A nanobody against the protein component of ribonuclease P

A protein surface rich in arginine and lysine poses a mixed chemical problem, because these side chains carry their charges on long hydrocarbon stems, and any polar group that a binder buries must be compensated for the water it loses. The target here, the ribonuclease P protein component from Actinomycetota, presented such a surface, with helices lying beside a β-strand. All structures and binding outcomes described below were predicted by computer rather than measured.

Target sequence: MLARGNRMRNSQDFRQTIRSGKRSARPTLVAHVVPGGSGYTSVGFVVSKAVGPAVVRNRVKRRLRHLMRDRIERLPPGSRLVIRALPESARHSASSLCRDLDGALAKCGVL

Starting nanobody sequence: EVKLVESGGGLVQPGGSLRLSCAASGGAVSDYTMGWYRQTPGKQRDLVADIKPDGSLKYGDSVKGRFTISRDNTKNTVYLQMNSLKPEDTAVYYCARRNIIDDPDYMIETIYWGQGTQVTVSS

Computed backbone of the complex, before any changes:
């Protein structure tokens, strides 16, 4: 129940981040970054149906969250980050996702 | 509304002790990973310690054996006991709460930060 209210606030953050954030596309993912801000740091992972069935999407979400777990706290405080998984993310290893993520974040100047 | 208020910072001599407190509202501290981070100017925030809902603990390598994280669920407060303080421990210390929202097509991880409390260990 409370997740619905949080979802609407975070959805506005997602749209603003995608619209105005620095963008870096890699073979398995796209990152959008607004570095720094006020309040809280937020990372969203978007895994649409183009990635695959629910089992595959959940696996990709878990991998991306795991990779970001140690990185989110190192972002400039108040940063907004959206990571959109591309269909290729379903067919590549965790190490490929890691390389793409690191490359995208470095290109955006945040890690 | 998530609010984290740190207190207990100050000036202390090397070898001294301080206890930081983080009074939390907007959710029970026992439901979330709660942590302490520290930051010196120009550097990233580094994990000092965290406590997970199941009670498991993690410490940064430089503070192991000297610092202890704990929580008091009745006061909804997280503590950092800092012993054997060194000049290298001088930093702003931040309380943090990790939130996760998991929906079918996306996941959001959020860190809520307190405003920080200064700890200064004079040489």
């Amino acid at each position: 129940m409370l997740a619905r209210g949080n979802r609407m606030r975070n959805s506005q953050d997602f749209r603003q981040t995608i619209r105005s954030g620095k963008r870096s596309a890699r073979p398995t993912l796209v990152a959008h970054v607004v570095p720094g801000g006020s309040g809280y740091t937020s990372v969203g992972f978007v895994v649409s149906k183009a990635v695959g069935p629910a089992v595959v999407r959940n696996r990709v979400k878990r991998r991306l969250r795991h990779l970001m777990r140690d990185r989110i706290e190192r972002l400039p405080p108040g940063s907004r980050l959206v990571i959109r998984a591309l269909p290729e993310s379903a067919r590549h290893s965790a190490s490929s996702l890691c390389r793409d993520l690191d490359g995208a974040l470095a290109k955006c100047g945040v890690l | 509304e998530v609010k984290l208020v740190e207190s207990g910072g100050g000036l202390v001599q090397p070898g001294g002790s301080l206890r930081l407190s983080c009074a939390a509202s907007g959710g029970a501290v026992s439901d979330y990973t709660m942590g302490w981070y520290r930051q010196t100017p120009g550097k990233q925030r580094d994990l000092v310690a965290d406590i997970k809902p199941d009670g498991s603990l993690k410490y940064g390598d430089s503070v192991k054996g000297r610092f202890t994280i704990s929580r008091d669920n009745t006061k909804n407060t997280v503590y950092l006991q800092m012993n054997s303080l060194k000049p290298e421990d001088t930093a702003v210390y931040y309380c943090a709460r990790r939130n996760i929202i998991d929906d079918p097509d996306y996941m959001i991880e959020t860190i809520y930060w307190g405003q920080g409390t200064q700890v200064t260990v004079s040489s």

Residues are numbered sequentially along each chain, not by an antibody scheme. In the starting model, the binder's third complementarity-determining region (CDR3) paired its backbone with target Thr41, Val43, Phe45 and Val47. Every edit fell within CDR3, and each variant was built on and compared with the best design so far, called the template.

The edit p.Met107Asp gave poorer predicted binding. Binder Met107 had formed a backbone hydrogen bond with target Phe45 while resting against that residue and Arg65. The variant could not be placed reliably, but a short carboxylate was presumably a poor substitute for this nonpolar packing.

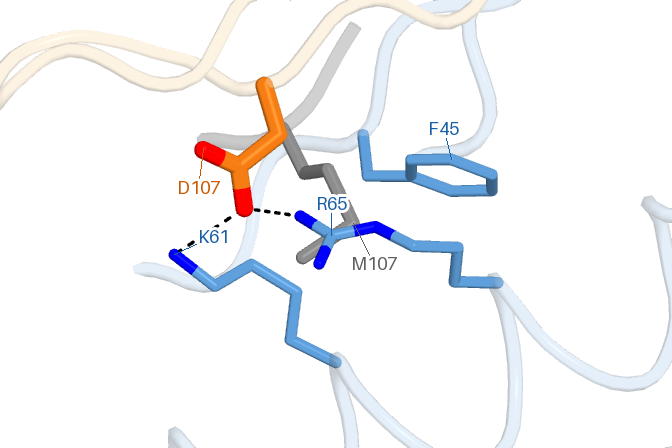
The p.Met107Asp site, with the old side chain gray, the new one orange, and target Phe45, Lys61 and Arg65 blue. Only one of the repeated predictions is pictured each time, with dashes for its possible hydrogen bonds; the discussion ignores those that don't recur across predictions.

Compared with the template, p.Asp105Tyr was predicted to enhance affinity. The binder kept its backbone hydrogen bond to target Val47 and traded a salt bridge with Arg57 for packing against Ser48, Lys49 and Arg57. A broad ring against these side chains was apparently worth more than the ion pair. This variant became the template.

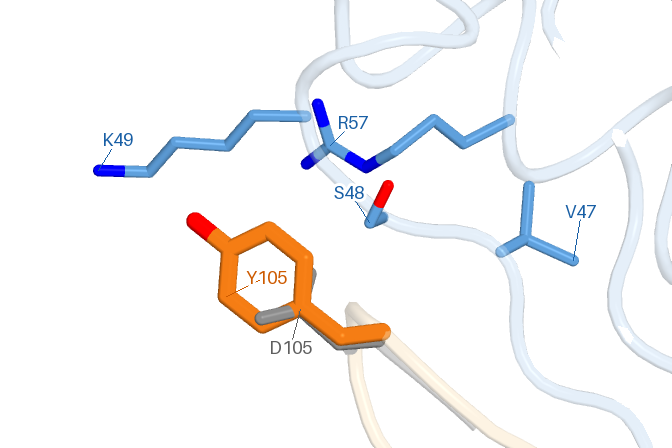
The p.Asp105Tyr site with target Val47, Ser48, Lys49 and Arg57.

Carrying p.Met107Val, the binder was expected to attach far less firmly. Methionine had reached target Phe45, Lys61 and Arg65, whereas valine yielded no dependable structure. Its short, branched side chain probably could not span that surface.

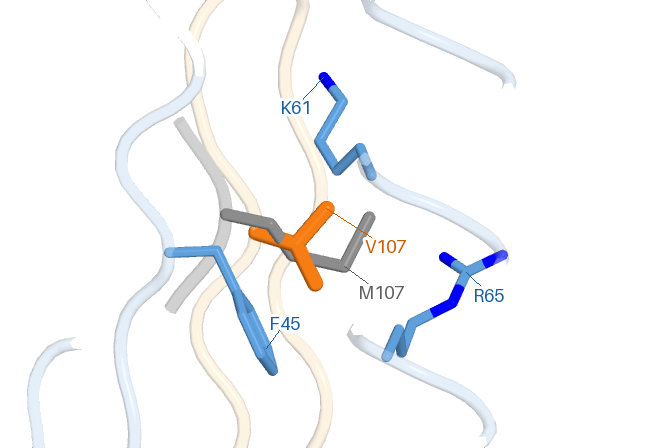
The p.Met107Val site with target Phe45, Lys61 and Arg65.

Modelled engagement by the p.Thr110Ile variant waned sharply. Binder Thr110 had hydrogen-bonded to target Asn10 and Ser42 and lain against Tyr40 and Ser42. The variant's placement was uncertain, but loss of the hydroxyl in this partly polar setting was a plausible cause.

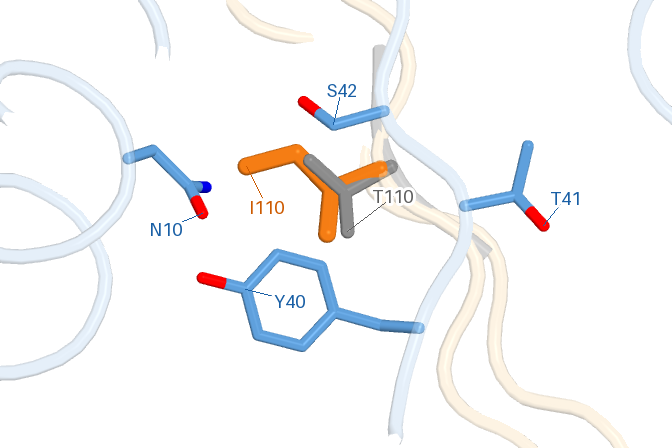
The p.Thr110Ile variant overlaid on the template pose, with target Asn10, Tyr40, Thr41 and Ser42.

The p.Glu109Gln variant was expected to bind less avidly than the template. Binder residue 109 still touched target Ile72, but its backbone partner changed from Val43 to Thr41 as the nanobody adopted a different pose. The charge may have helped to align the paired strands.

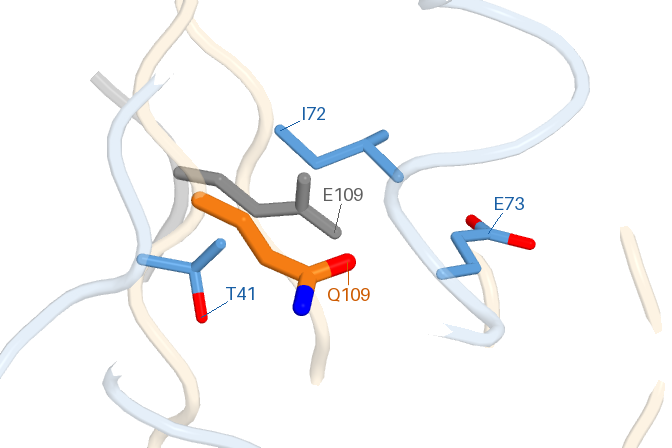
The p.Glu109Gln site, with the template overlaid on the new pose, near target Thr41, Ile72 and Glu73.

The combination of p.Met107Glu and p.Ile108Leu gave much poorer predicted binding. Binder Glu107 retained the contacts with target Phe45 and gained a salt bridge to Arg65, but no longer leaned on Lys61. Leu108 kept target Asn10 and lost Phe14, while binder Ile100 parted from Arg65. The new ion pair seemingly could not offset the lost packing, although neither edit could be blamed alone.

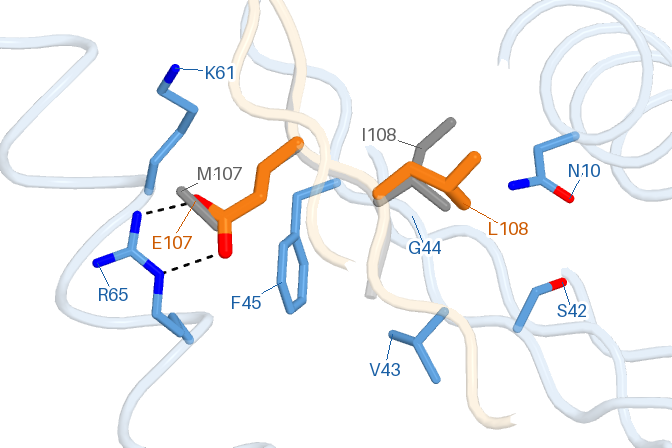
The p.Met107Glu and p.Ile108Leu sites with target residues including Asn10, Phe45, Lys61 and Arg65.

Together, p.Ile101Tyr and p.Met107Val were predicted to reduce affinity greatly. In the template, binder Ile101 had touched target Arg7, and Met107 had covered Phe45, Lys61 and Arg65. No trustworthy arrangement emerged for the variant. Because Val107 had already fared badly by itself, the result said little about Tyr101.

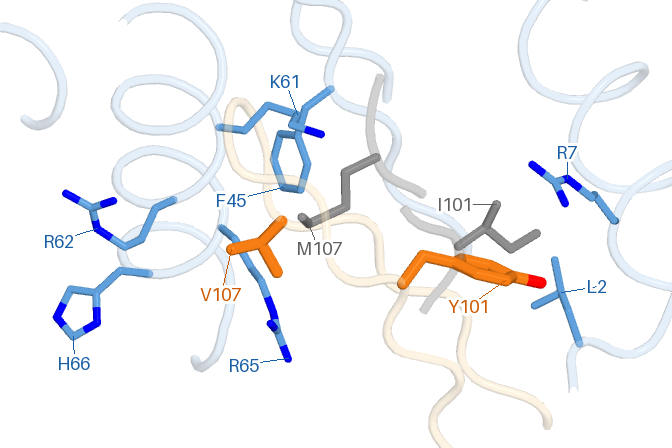
The p.Ile101Tyr and p.Met107Val edits overlaid on the template pose, near target Arg7, Phe45, Lys61 and Arg65.

With p.Met107Ile and p.Ile111Val, the binder was expected to hold the target far less firmly. Binder Ile111 had paired with the backbone of target Thr41 and nestled against Ile72 and Glu73. The new contacts could not be established, so branching at 107, shortening at 111, or both might have been responsible.

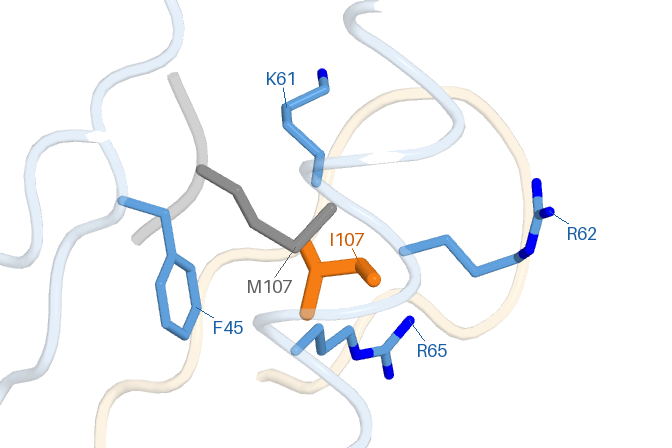
The p.Met107Ile edit overlaid on the template pose, with target Phe45, Lys61, Arg62 and Arg65.

Computed engagement fell steeply with p.Glu109Arg. Binder Glu109 had bonded to the backbone of target Val43 and touched Ile72, but the variant found no convincing position. A longer, positive side chain was probably unwelcome near the arginines of the target helix.

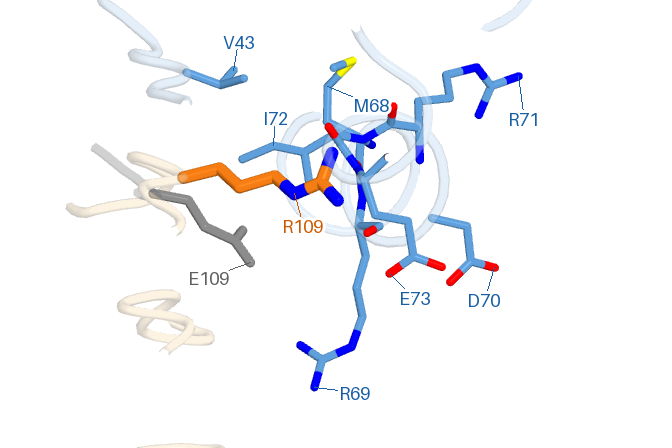
The p.Glu109Arg variant overlaid on the template pose, near target Val43, Arg69 and Ile72.

The p.Glu109Gly variant was predicted to bind far less avidly than the template, and its pose was unresolved. Glycine left no side chain to meet target Ile72, and its flexibility may have loosened the backbone pairing with Val43.

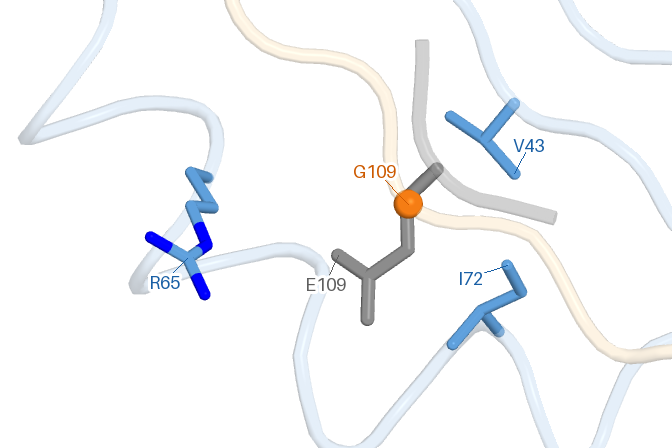
The p.Glu109Gly variant overlaid on the template pose, with target Val43, Arg65 and Ile72.

The net result of p.Asp103Gly and p.Met107Trp was improved predicted binding. Binder Gly103 preserved the backbone hydrogen bond to target Lys61, and Trp107 held Phae45 and Arg65 without methionine's packing on Lys61. Binder Tyr106 gained a backbone hydrogen bond to target Lys61, and binder Ile108 reached Leu2. Meanwhile, binder Ile100, Tyr106 and Ile111 lost contact with target Arg65, Phe14 and Glu73, respectively. The broad indole may have suited the surface, or glycine may have eased the turn of the loop, but their effects were not separated. Both edits entered the template.

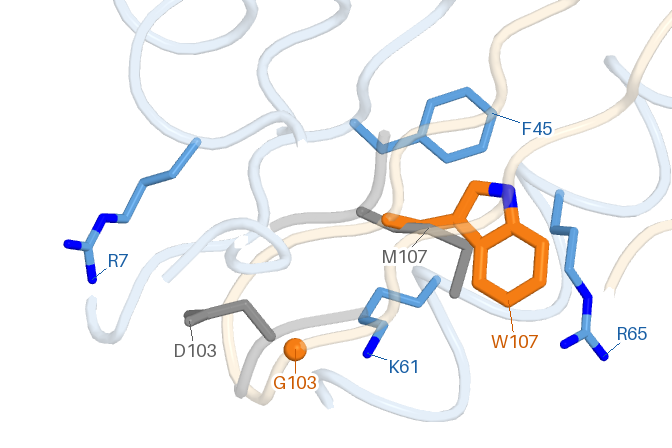
The p.Asp103Gly and p.Met107Trp sites with target Arg7, Phe45, Lys61 and Arg65.

Relative to this template, p.Tyr106Phe was predicted to roughly preserve affinity. Tyrosine's hydrogen bonding and packing with target Met1 and Leu2 disappeared, as did the contact of binder Ile108 with Leu2, while the backbone bond to target Lys61 survived. The target's amino terminus apparently contributed little. The template kept Tyr106.

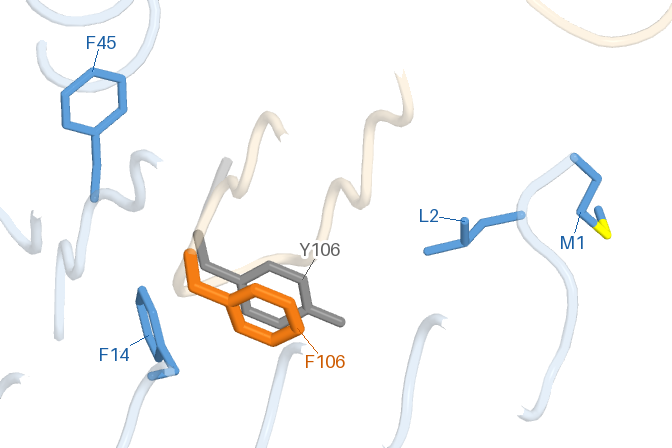
The p.Tyr106Phe site with target Met1, Leu2, Phe14 and Phe45.

Carrying p.Tyr106Leu, the binder was expected to attach with about equal firmness. Leucine settled against target Phe14 and gave up the contacts with Met1, Leu2 and Lys61, and binder Ile108 again lost Leu2. An aromatic ring thus seemed dispensable here, but the edit was not carried forward.

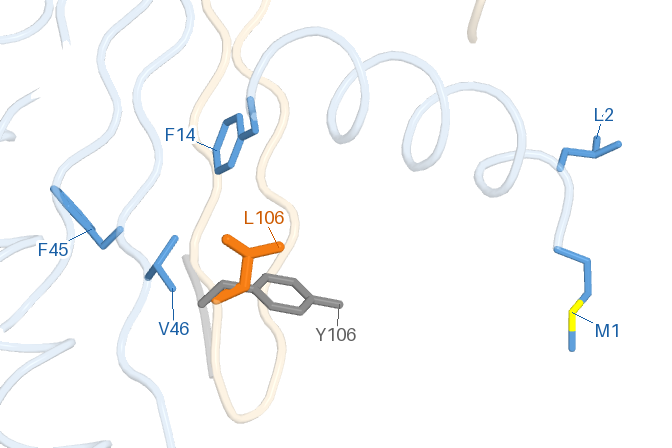
The p.Tyr106Leu site with target Met1, Leu2, Phe14, Phe45 and Val46.

Modelled engagement by the p.Ile100Thr variant intensified. Binder Ile100 had made no persistent contact in the template, and threonine only grazed target Arg69, so direct contacts did not explain the gain. Binder Trp107, however, now also lay against target Val43, Met68 and Arg69, although binder Pro104 lost its backbone bond to Arg57. The smaller residue may have let the indole seat more fully. This variant became the template.

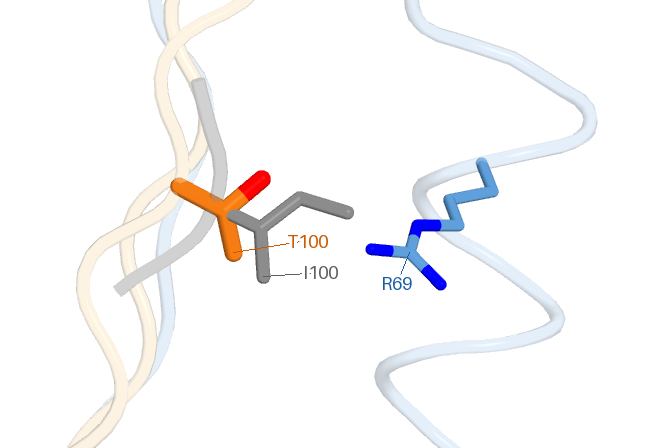
The p.Ile100Thr site with target Arg69.

The p.Glu109Lys variant was expected to bind far less avidly. In this template, binder Glu109 formed a salt bridge with target Arg69 in addition to its contacts with Val43 and Ile72. Lysine gave no reliable complex and, like arginine, probably introduced repulsion.

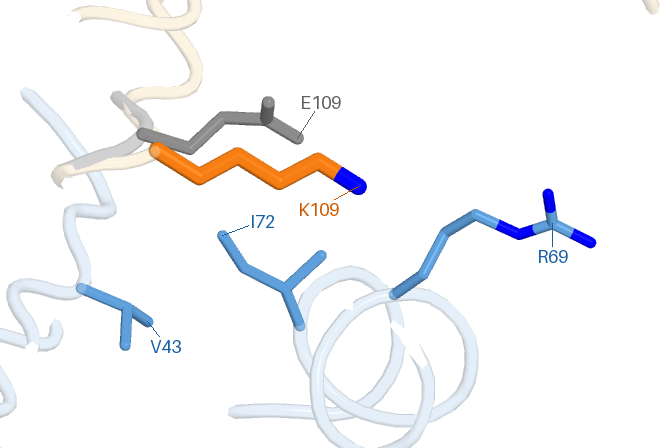
The p.Glu109Lys site with target Val43, Arg69 and Ile72.

The edit p.Gly103Ser gave much poorer predicted binding. The backbone hydrogen bond to target Lys61 remained, but binder Trp107 lost touch with target Val43 and Met68. Although earlier templates had accommodated aspartate here, glycine may have allowed a loop shape that seated the tryptophan.

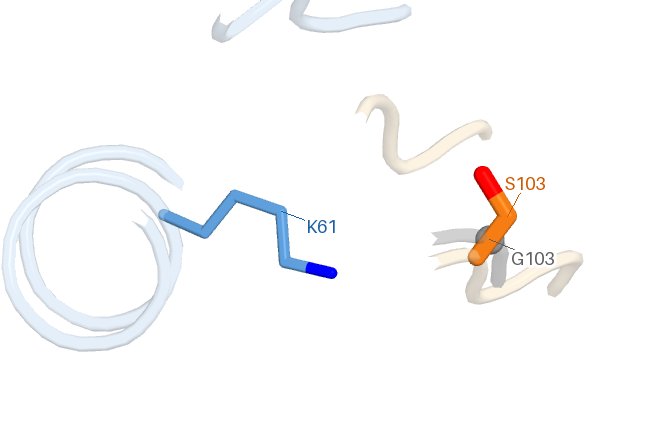
The p.Gly103Ser site with target Lys61.

Applied to the current template, p.Glu109Gln was again predicted to reduce affinity. Glutamine kept the contacts with target Val43 and Ile72 but lacked the salt bridge to Arg69. Binder Trp107 also lost target Val43, and binder Thr110 lost its hydrogen bond to Ser42. Since glutamine closely matches glutamate in size, the charge itself appeared to matter.

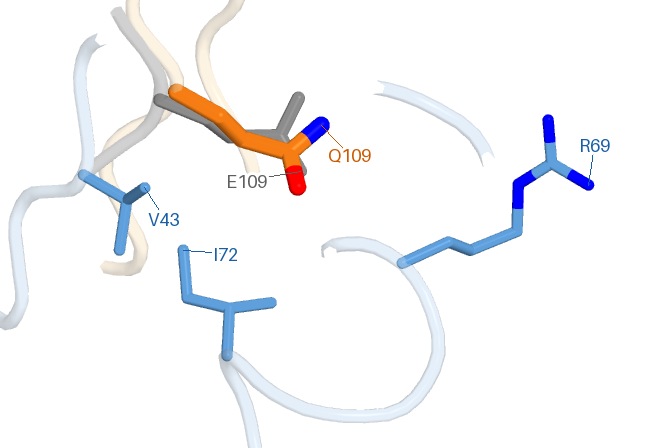
The p.Glu109Gln site with target Val43, Arg69 and Ile72.

The best design overall carried p.Ile100Thr, p.Asp103Gly, p.Asp105Tyr and p.Met107Trp. Its predicted binding was far better than that of the starting nanobody, and its interface was modelled with moderate confidence.

Final sequence: EVKLVESGGGLVQPGGSLRLSCAASGGAVSDYTMGWYRQTPGKQRDLVADIKPDGSLKYGDSVKGRFTISRDNTKNTVYLQMNSLKPEDTAVYYCARRNTIDGPYYWIETIYWGQGTQVTVSS

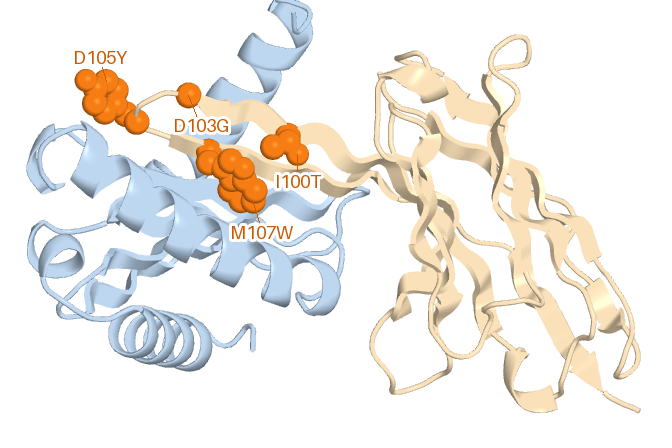
The final complex, with the target pale blue, the binder pale orange and the side chains that differ from the start as orange spheres.

The predictions favored a CDR3 in which residues 105, 107, 109 and 111 paired with the backbone of target Val47, Phe45, Val43 and Thr41. The preferred side chains were tyrosine at 105, a large nonpolar group at 107 between the target's strand and helix, glutamate at 109 beside target Arg69, and hydroxyl-bearing threonine at 110. Binder Gly103 and Thr100 appeared to support the packing of Trp107, while position 106 tolerated phenylalanine or leucine. Binder Ile108 and Ile111 covered target Phe14 and Ile72, and binder Arg98 and Asp102 formed salt bridges with Glu73 and Lys61, although none of these was tested alone. The changes to avoid were short, β-branched or acidic residues at 107, loss or reversal of charge at 109, isoleucine at 110 and serine at 103.